The target was a NUDIX domain-containing protein from Lactobacillales.

Target sequence: MRARVIIYNPKLDSILLIHRKKNGRDYWVIPGGGAKNQETPTQTAIREIKEELDLDFVPQELSSIFEIAEEDEVQKVFLLKPI

Starting antibody Fv, with heavy (HC) and light (LC) chains each numbered sequentially: VH: QVQLQESGPGLVAPSQSLSITCTVSGFSLTDYILNWVRQPPGKGLEWLGMILRSGSAFYNSALKSRLSISKDNSKSQVFLKMNSLHTDDTARYYCARLEHQALAYWGQGTTVTVSS VL: DIVLTQSPASLSASVGETVTITCRASGNIDAFLAWYQQKQGKSPQLLVYYNEDLEDGVPSRFSGSGSGTQYSLKINSLQPDDFGSYYCQHNYEQITFGGGTKLEIK

The predicted pose of the binder on its target:
């Protein structure tokens, strides 16, 4: 299971993306990542965003918007509520 | 410096409503999540609810029907209201600021006694 | 909801001893556990957040550990100022506290 967090900046009318360069590829991703053992999707989201962006938020600030079913993994997509 | 100060009525009759104000300084309520916690005499801590930066509130599920949390960002005040008081609601009431999934800054608390 | 069960409910120890307080969760939690100290007549004070990170100003003789459903607060070389009550806390759907552990110093 993987979690992704849409972080919207209303001043710029934009969402935050992470630029990755990996194995000769250049691409952009919504912040997030894979669950560690026994994490819920919400716990994964909080941990990954803290690691990637040094942002703290509580489970109550997330809204679940949709899921994407992949081959053998589910992507849980959240919206971080605006401040 | 970060400060939180609770102000409440002290003594309230059963069946009435409780209103407590938390006045904060050293930070903006638009940037931090505030929590209400109570402690009955000689007992443990009980979380009552929180108010998010956005103004949305969340409550302890056991007490939700009796609780209301709101704030006024321009006055740096957070409000707790509890309806239908019972003597078991006698406690010290705290407000606290959340950081790192934890309550890092606490007010000194205000004692509310529910008695006829 | 996650229920936090602390043990022991009370504990007596001498200055200089090492003590351990435990917190058991009713379901797995991912190191989002916090520990608080509350001295008689005072507000609670945060000691540890994220299971093992010390709040600024907390002596290094305090340490948090654990994983899954079992968590501990260890106090090395107990000092007179350490007596009081200790609480664990977790946040998921709501904030939940453990029942507390009273530490009395002989």
């Amino acid at each position: 299971m993987r979690a992704r967090v849409i972080i919207y900046n209303p001043k710029l009318d934009s969402i935050l993306l992470i630029h990755r360069k990996k194995n000769g590829r250049d691409y952009w991703v919504i912040p997030g990542g894979g669950a560690k053992n026994q994490e819920t999707p919400t716990q994964t989201a909080i941990r990954e965003i803290k690691e990637e962006l040094d942002l703290d938020f509580v489970p109550q600030e997330l809204s679940s918007i949709f899921e994407i079913a992949e081959e053998d993994e589910v992507q849980k997509v959240f919206l971080l509520k605006p401040i | 410096q970060v400060q939180l100060q609770e102000s409440g009525p002290g003594l309230v009759a059963p069946s009435q409503s409780l209103s407590i104000t938390c006045t904060v300084s050293g930070f903006s309520l638009t940037d931090y999540i505030l929590n209400w916690v109570r402690q009955p005499p000689g007992k443990g801590l009980e979380w009552l609810g929180m108010i998010l930066r956005s103004g949305s509130a969340f409550y302890n599920s056991a007490l939700k029907s009796r609780l209301s949390i709101s704030k006024d960002n321009s006055k740096s005040q957070v409000f707790l209201k509890m309806n239908s008081l019972h003597t078991d609601d006698t406690a010290r009431y705290y407000c606290a600021r959340l950081e790192h999934q934890a309550l890092a800054y606490w007010g000194q608390g205000t004692t509310v006694t529910v008695s006829s | 909801d996650i229920v936090l069960t602390q043990s022991p409910a009370s504990l007596s120890a001498s200055v200089g001893e090492t003590v351990t307080i435990t917190c058991r969760a009713s379901g797995n939690i991912d190191a989002f556990l916090a520990w608080y100290q509350q001295k008689q007549g005072k507000s609670p004070q945060l000691l540890v957040y994220y299971n093992e990170d010390l709040e600024d100003g907390v002596p290094s003789r305090f340490s948090g550990s654990g994983s899954g459903t079992q968590y501990s607060l260890k106090i090395n070389s107990l000092q007179p100022d350490d007596f009081g009550s200790y609480y664990c806390q977790h946040n998921y759907e709501q904030i939940t506290f453990g029942g507390g552990t009273k530490l009395e110093i002989k």

All structures here were computed, and every statement about binding rests on a prediction, with nothing measured.

The first trial, HC F58A in CDR-H2, left predicted binding about the same. Alanine still lay against target Q60, as phenylalanine had, so the ring seemed dispensable. The starting sequence remained the working design.

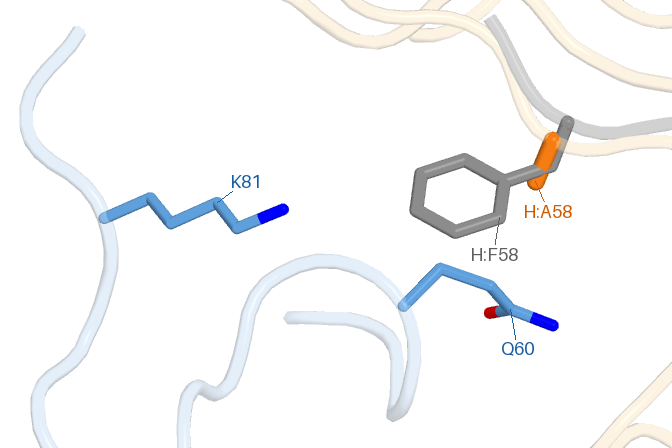
HC F58A near target Q60 and K81, with the old side chain gray, the new one orange and target residues blue. Dashes in these pictures mark polar contacts in a single prediction; the text follows the consensus of the predictions, so the two can differ.

With LC Y50K in CDR-L2, computed binding was essentially unchanged. The tyrosine had only grazed target D56, and lysine found no steady partner despite its complementary charge. The swap was not kept.

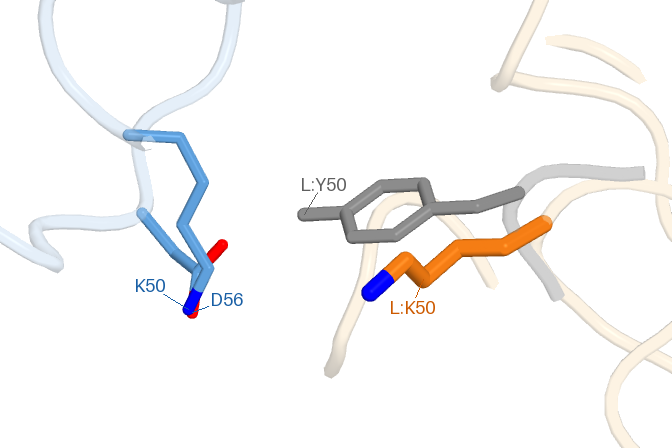
LC Y50K with target K50 and D56.

LC N91Y in CDR-L3 was neutral in the calculation. Tyrosine kept the hydrogen bond to target Q60 and added packing against target V58 and P59, but HC L98 and Q101 lost their hold on that same valine. The changes may have cancelled, and asparagine stayed.

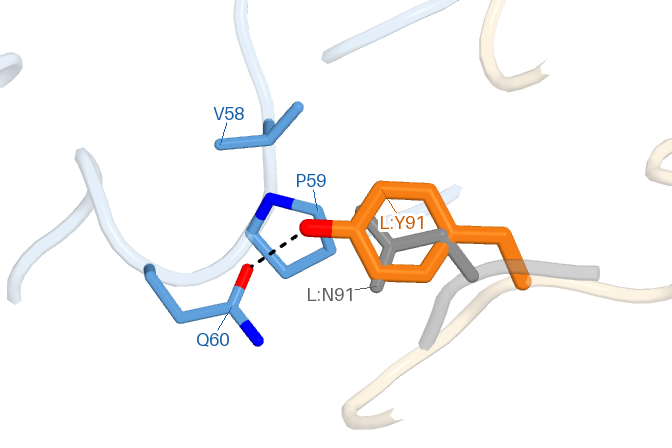
LC N91Y with target V58, P59 and Q60.

HC A57T in CDR-H2 was predicted to boost binding and entered the working design. Neither residue steadily touched the target, but the pose shifted. HC M50 moved from target Q60 to V58, which HC I33 and L98 released, while HC R53 gained target L55 and HC E99 gained target K50. The benefit was probably indirect, perhaps from the branched threonine altering how the loop sat.

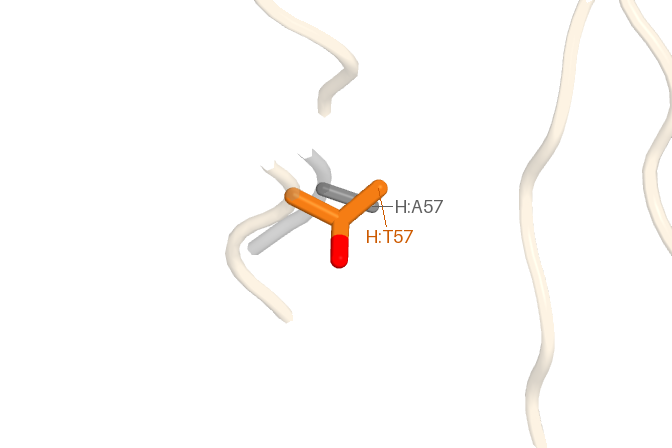
HC A57T, with the old binder laid onto the new pose and no target residue close enough to draw.

Next, HC F58L gave a predicted gain and was carried forward. Leucine rested against target Q60 just as phenylalanine had, and LC S67 lost a hydrogen bond to target Q38, so the contacts did not explain the result. Given the earlier alanine result, a medium-sized aliphatic side chain may simply have fitted best.

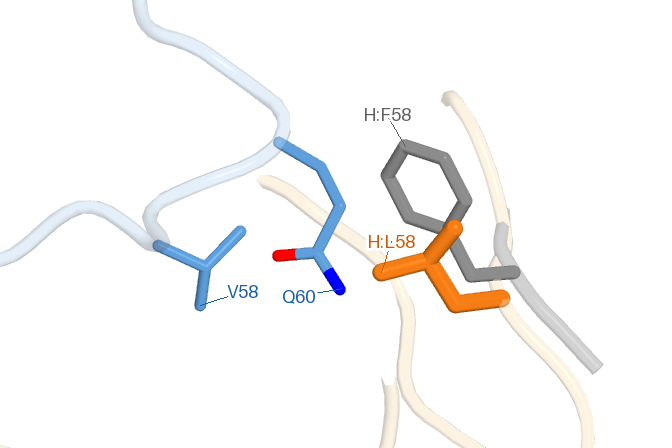
HC F58L with target V58 and Q60.

The pair HC R53Q/LC F32M, in CDR-H2 and CDR-L1, brought a large predicted loss and was dropped. Arginine had formed a salt bridge with target E61 and lain against target L55 and I83, whereas glutamine only hydrogen-bonded to the backbone of target D56. Methionine replaced the ring's packing against target Q43 and R47 with glancing contacts. The pose also moved, breaking the salt bridge from HC E99 to target K50. Either swap could have been responsible.

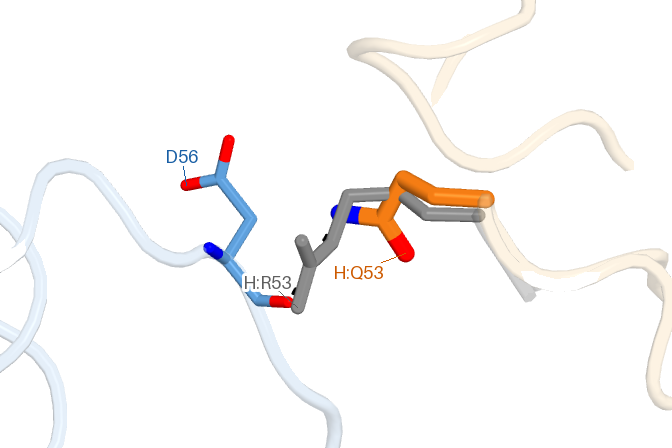
HC R53Q with target D56, the old binder laid onto the new pose.

LC A31N/N91T, in CDR-L1 and CDR-L3, was strongly disfavored by the calculation and set aside. The backbone hydrogen bond from LC A31 to target Q43 gave way to a bond between the new asparagine and target N37. Threonine lost the faint contact with target V58, and LC Y50 came off target R47. The light chain may have sat less well on the target helix, though the two effects could not be separated.

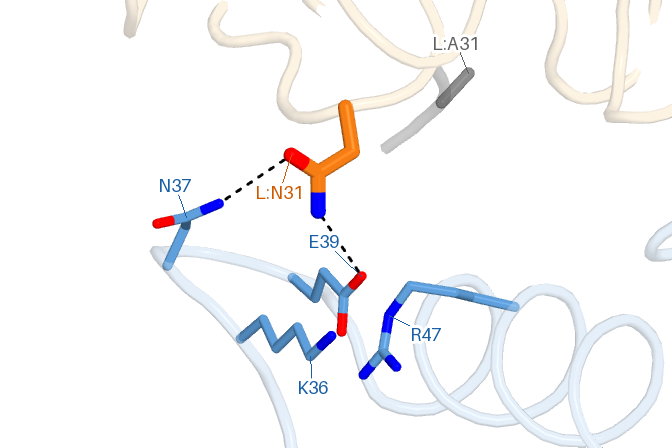
LC A31N with target K36, N37, E39 and R47, the old binder laid onto the new pose.

On HC L52I in CDR-H2, computed binding went down sharply. Leucine had touched both target V58 and E61, but isoleucine retained only E61. The two are isomers, so branching nearer the backbone probably cost the fit against the valine. Leucine was retained.

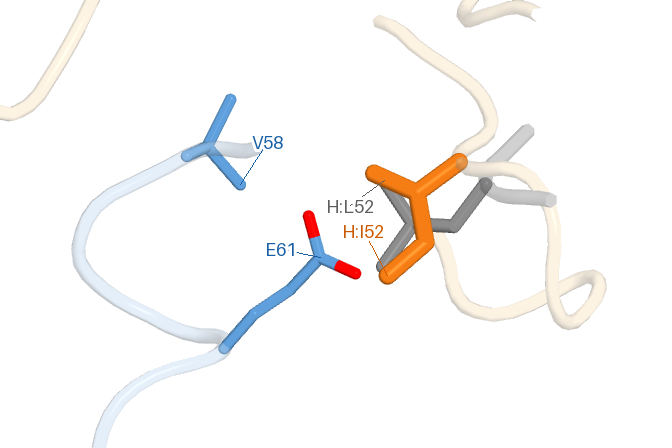
HC L52I with target V58 and E61.

LC F32H made a poorer predicted binder and was not adopted. Histidine still met target Q43 but lost target R47, and a restored hydrogen bond from LC S67 to target Q38 did not compensate. The smaller, more polar ring likely covered the arginine less well than phenylalanine.

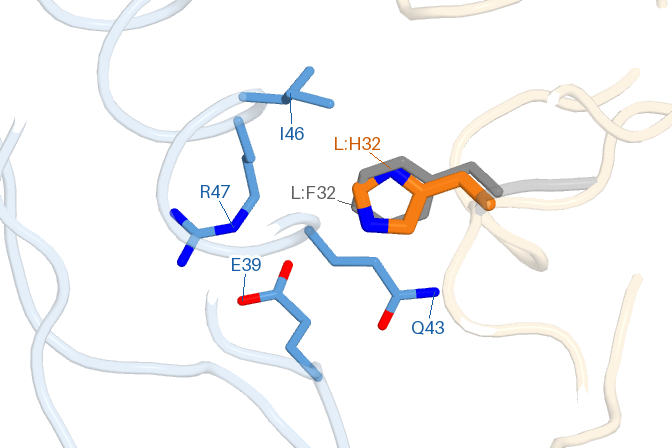
LC F32H with target E39, Q43, I46 and R47.

With HC S56D/LC E93K, in CDR-H2 and CDR-L3, computed binding went up, and both swaps joined the working design. Serine had just brushed target K81, while aspartate formed a salt bridge with it. LC K93 kept the backbone hydrogen bond to target Q60, which needs no particular side chain. The new bridge was a plausible cause, but a positive charge facing this acidic target may also have helped, and neither swap was tested alone.

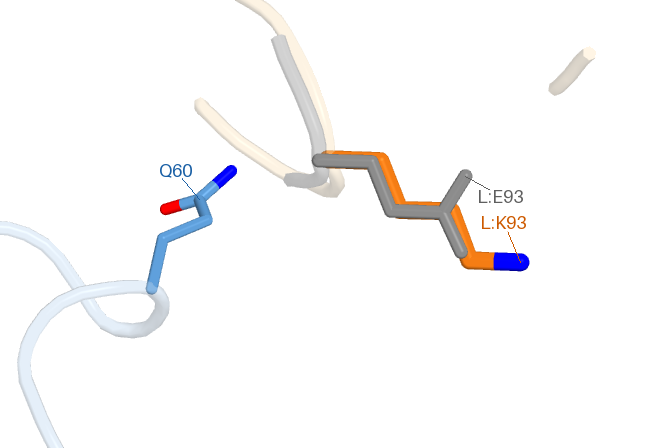
LC E93K with target Q60.

HC R53Y was predicted to diminish binding greatly and was discarded. Arginine had been bridging to target E61, hydrogen-bonding to the backbone of target D56 and lying along target L55 and I83. The tyrosine variant could not be placed reliably, so its contacts were unknown. Like glutamine, tyrosine lacks the positive charge that this site appeared to need.

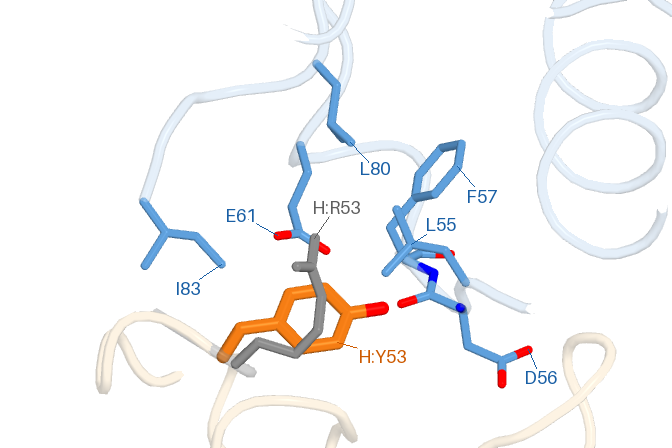
HC R53Y laid onto the earlier pose, with target L55, D56, F57, E61, L80 and I83.

The calculation disfavored HC D56Y/L98F, in CDR-H2 and CDR-H3, and the working design stood. Tyrosine traded the salt bridge with target K81 for contact with target I83, and phenylalanine pressed against target D56, which leucine had only skimmed. HC R53 also lost its bridge to target E61. The added aromatic packing apparently did not repay the lost charge pairs.

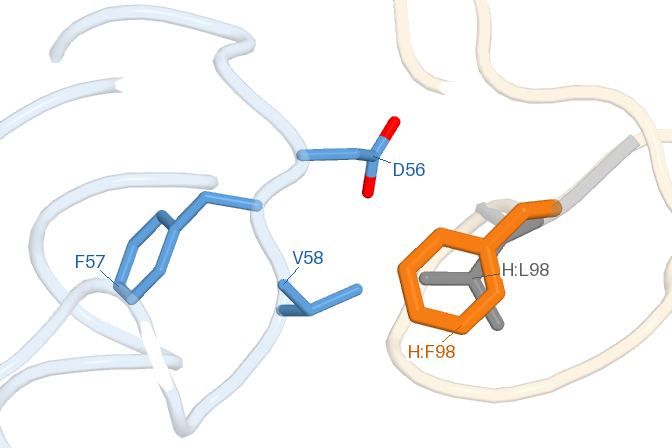
HC L98F with target D56, F57 and V58.

HC Q101L/LC Y50Q, in CDR-H3 and CDR-L2, produced a much poorer predicted binder and was rejected. HC Q101 had touched target I46 and hydrogen-bonded to the backbone of target F57, a bond that a leucine side chain cannot make. LC Y50 had rested against target R47. No dependable pose emerged for the variant, and the loss could not be assigned to either swap.

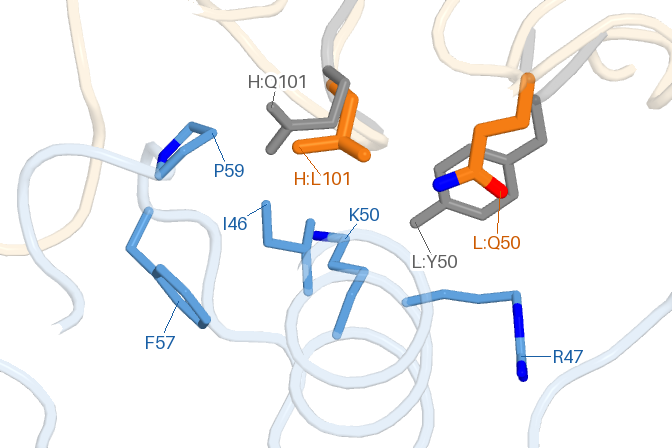
HC Q101L/LC Y50Q laid onto the earlier pose, with target I46, R47, K50, F57 and P59.

LC F32M, now on its own, gave a large predicted loss and was left out. Phenylalanine had spanned target E39, Q43 and R47, but methionine held only Q43. The neighboring hydrogen bonds from LC D30 to target T40 and from LC A31 to target Q43 also disappeared. Together with the histidine result, this suggested that a broad, nonpolar ring seated CDR-L1 on the helix.

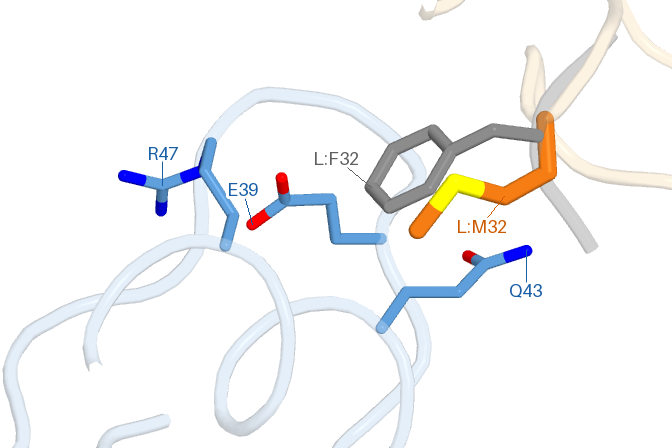
LC F32M with target E39, Q43 and R47.

Computed binding fell steeply with HC D56I/LC Y50K, which was not kept. Isoleucine gave up the salt bridge to target K81 and merely grazed target P82. The new LC lysine hardly reached target R47, a like charge, and HC I33, L52 and R53 all lost packing. LC Y50K had been neutral earlier, but that was before the tyrosine engaged R47, so it could not be assumed harmless here.

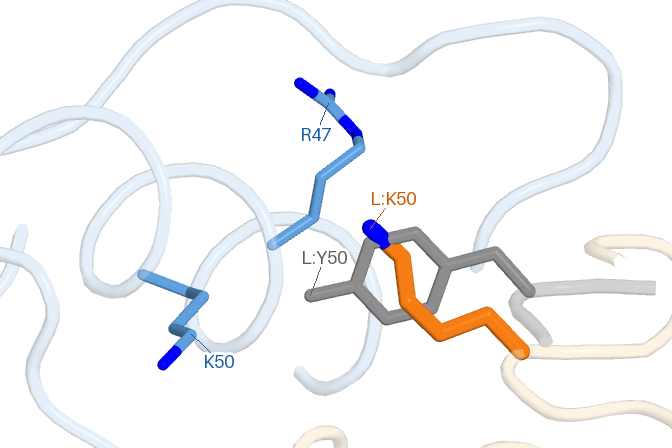
LC Y50K with target R47 and K50.

HC L98F/LC N91R was predicted to diminish binding, and the working design again stood. Phenylalanine made fuller contact with target D56 and V58, and arginine reached target P59. However, LC F32 came away from target E39 and R47, and LC A31 lost its bond to target Q43. The extra bulk may have displaced CDR-L1, although neither swap was isolated.

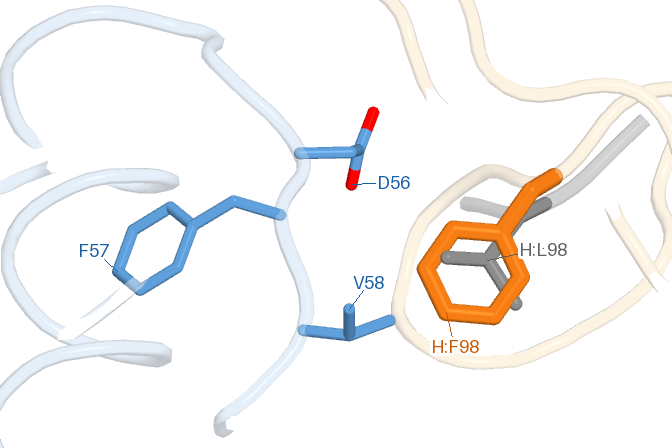
HC L98F with target D56, F57 and V58.

HC I33D in CDR-H1 was heavily disfavored by the calculation and was dropped. Isoleucine had sat against target F57, whereas aspartate lost that contact and placed a negative charge near target E61. The salt bridge from HC R53 to that glutamate vanished too. Lost packing and charge repulsion probably both contributed.

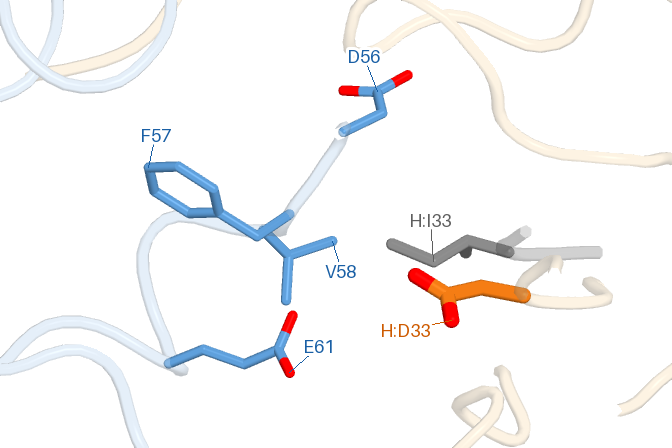
HC I33D with target D56, F57, V58 and E61.

The best design overall carried HC S56D/A57T/F58L and LC E93K. It was a far better predicted binder than the start, with a confidently modelled interface.

Final sequences: VH: QVQLQESGPGLVAPSQSLSITCTVSGFSLTDYILNWVRQPPGKGLEWLGMILRSGDTLYNSALKSRLSISKDNSKSQVFLKMNSLHTDDTARYYCARLEHQALAYWGQGTTVTVSS VL: DIVLTQSPASLSASVGETVTITCRASGNIDAFLAWYQQKQGKSPQLLVYYNEDLEDGVPSRFSGSGSGTQYSLKINSLQPDDFGSYYCQHNYKQITFGGGTKLEIK

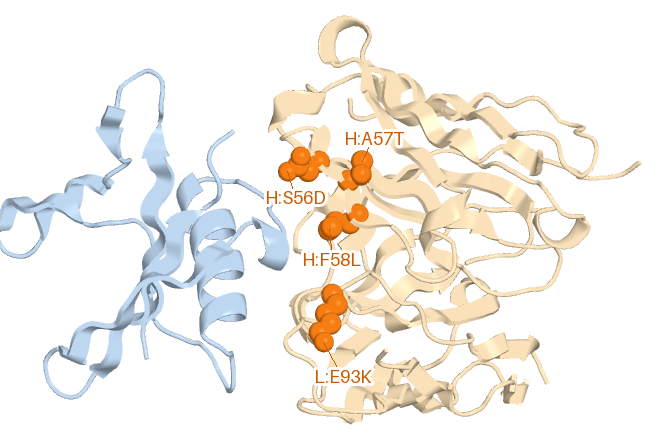
The final complex, with the target pale blue, the binder pale orange and side chains that differ from the start as orange spheres.

Overall, the predictions favored nonpolar side chains around target F57 and V58, supplied by HC I33, M50 and L52, with leucine's shape preferred over isoleucine's at HC 52. Around these they favored complementary charges: HC R53 with target E61, HC D56 with target K81 and HC E99 with target K50. HC H100 and Q101 hydrogen-bonded to the backbone of target D56 and F57, while HC L58 and the backbone of LC K93 met target Q60. Threonine was preferred to alanine at HC 57 despite making no steady contact.

On the target helix bearing Q43 and R47, the calculation favored phenylalanine at LC 32, supported by LC Y50 and by hydrogen bonds from LC D30 and A31. It disfavored an acid at HC 33, tyrosine at HC 53, and histidine or methionine at LC 32. With less certainty, since these came in paired swaps, it also disfavored removing the acid at HC 56, replacing HC Q101 with leucine or enlarging HC 98.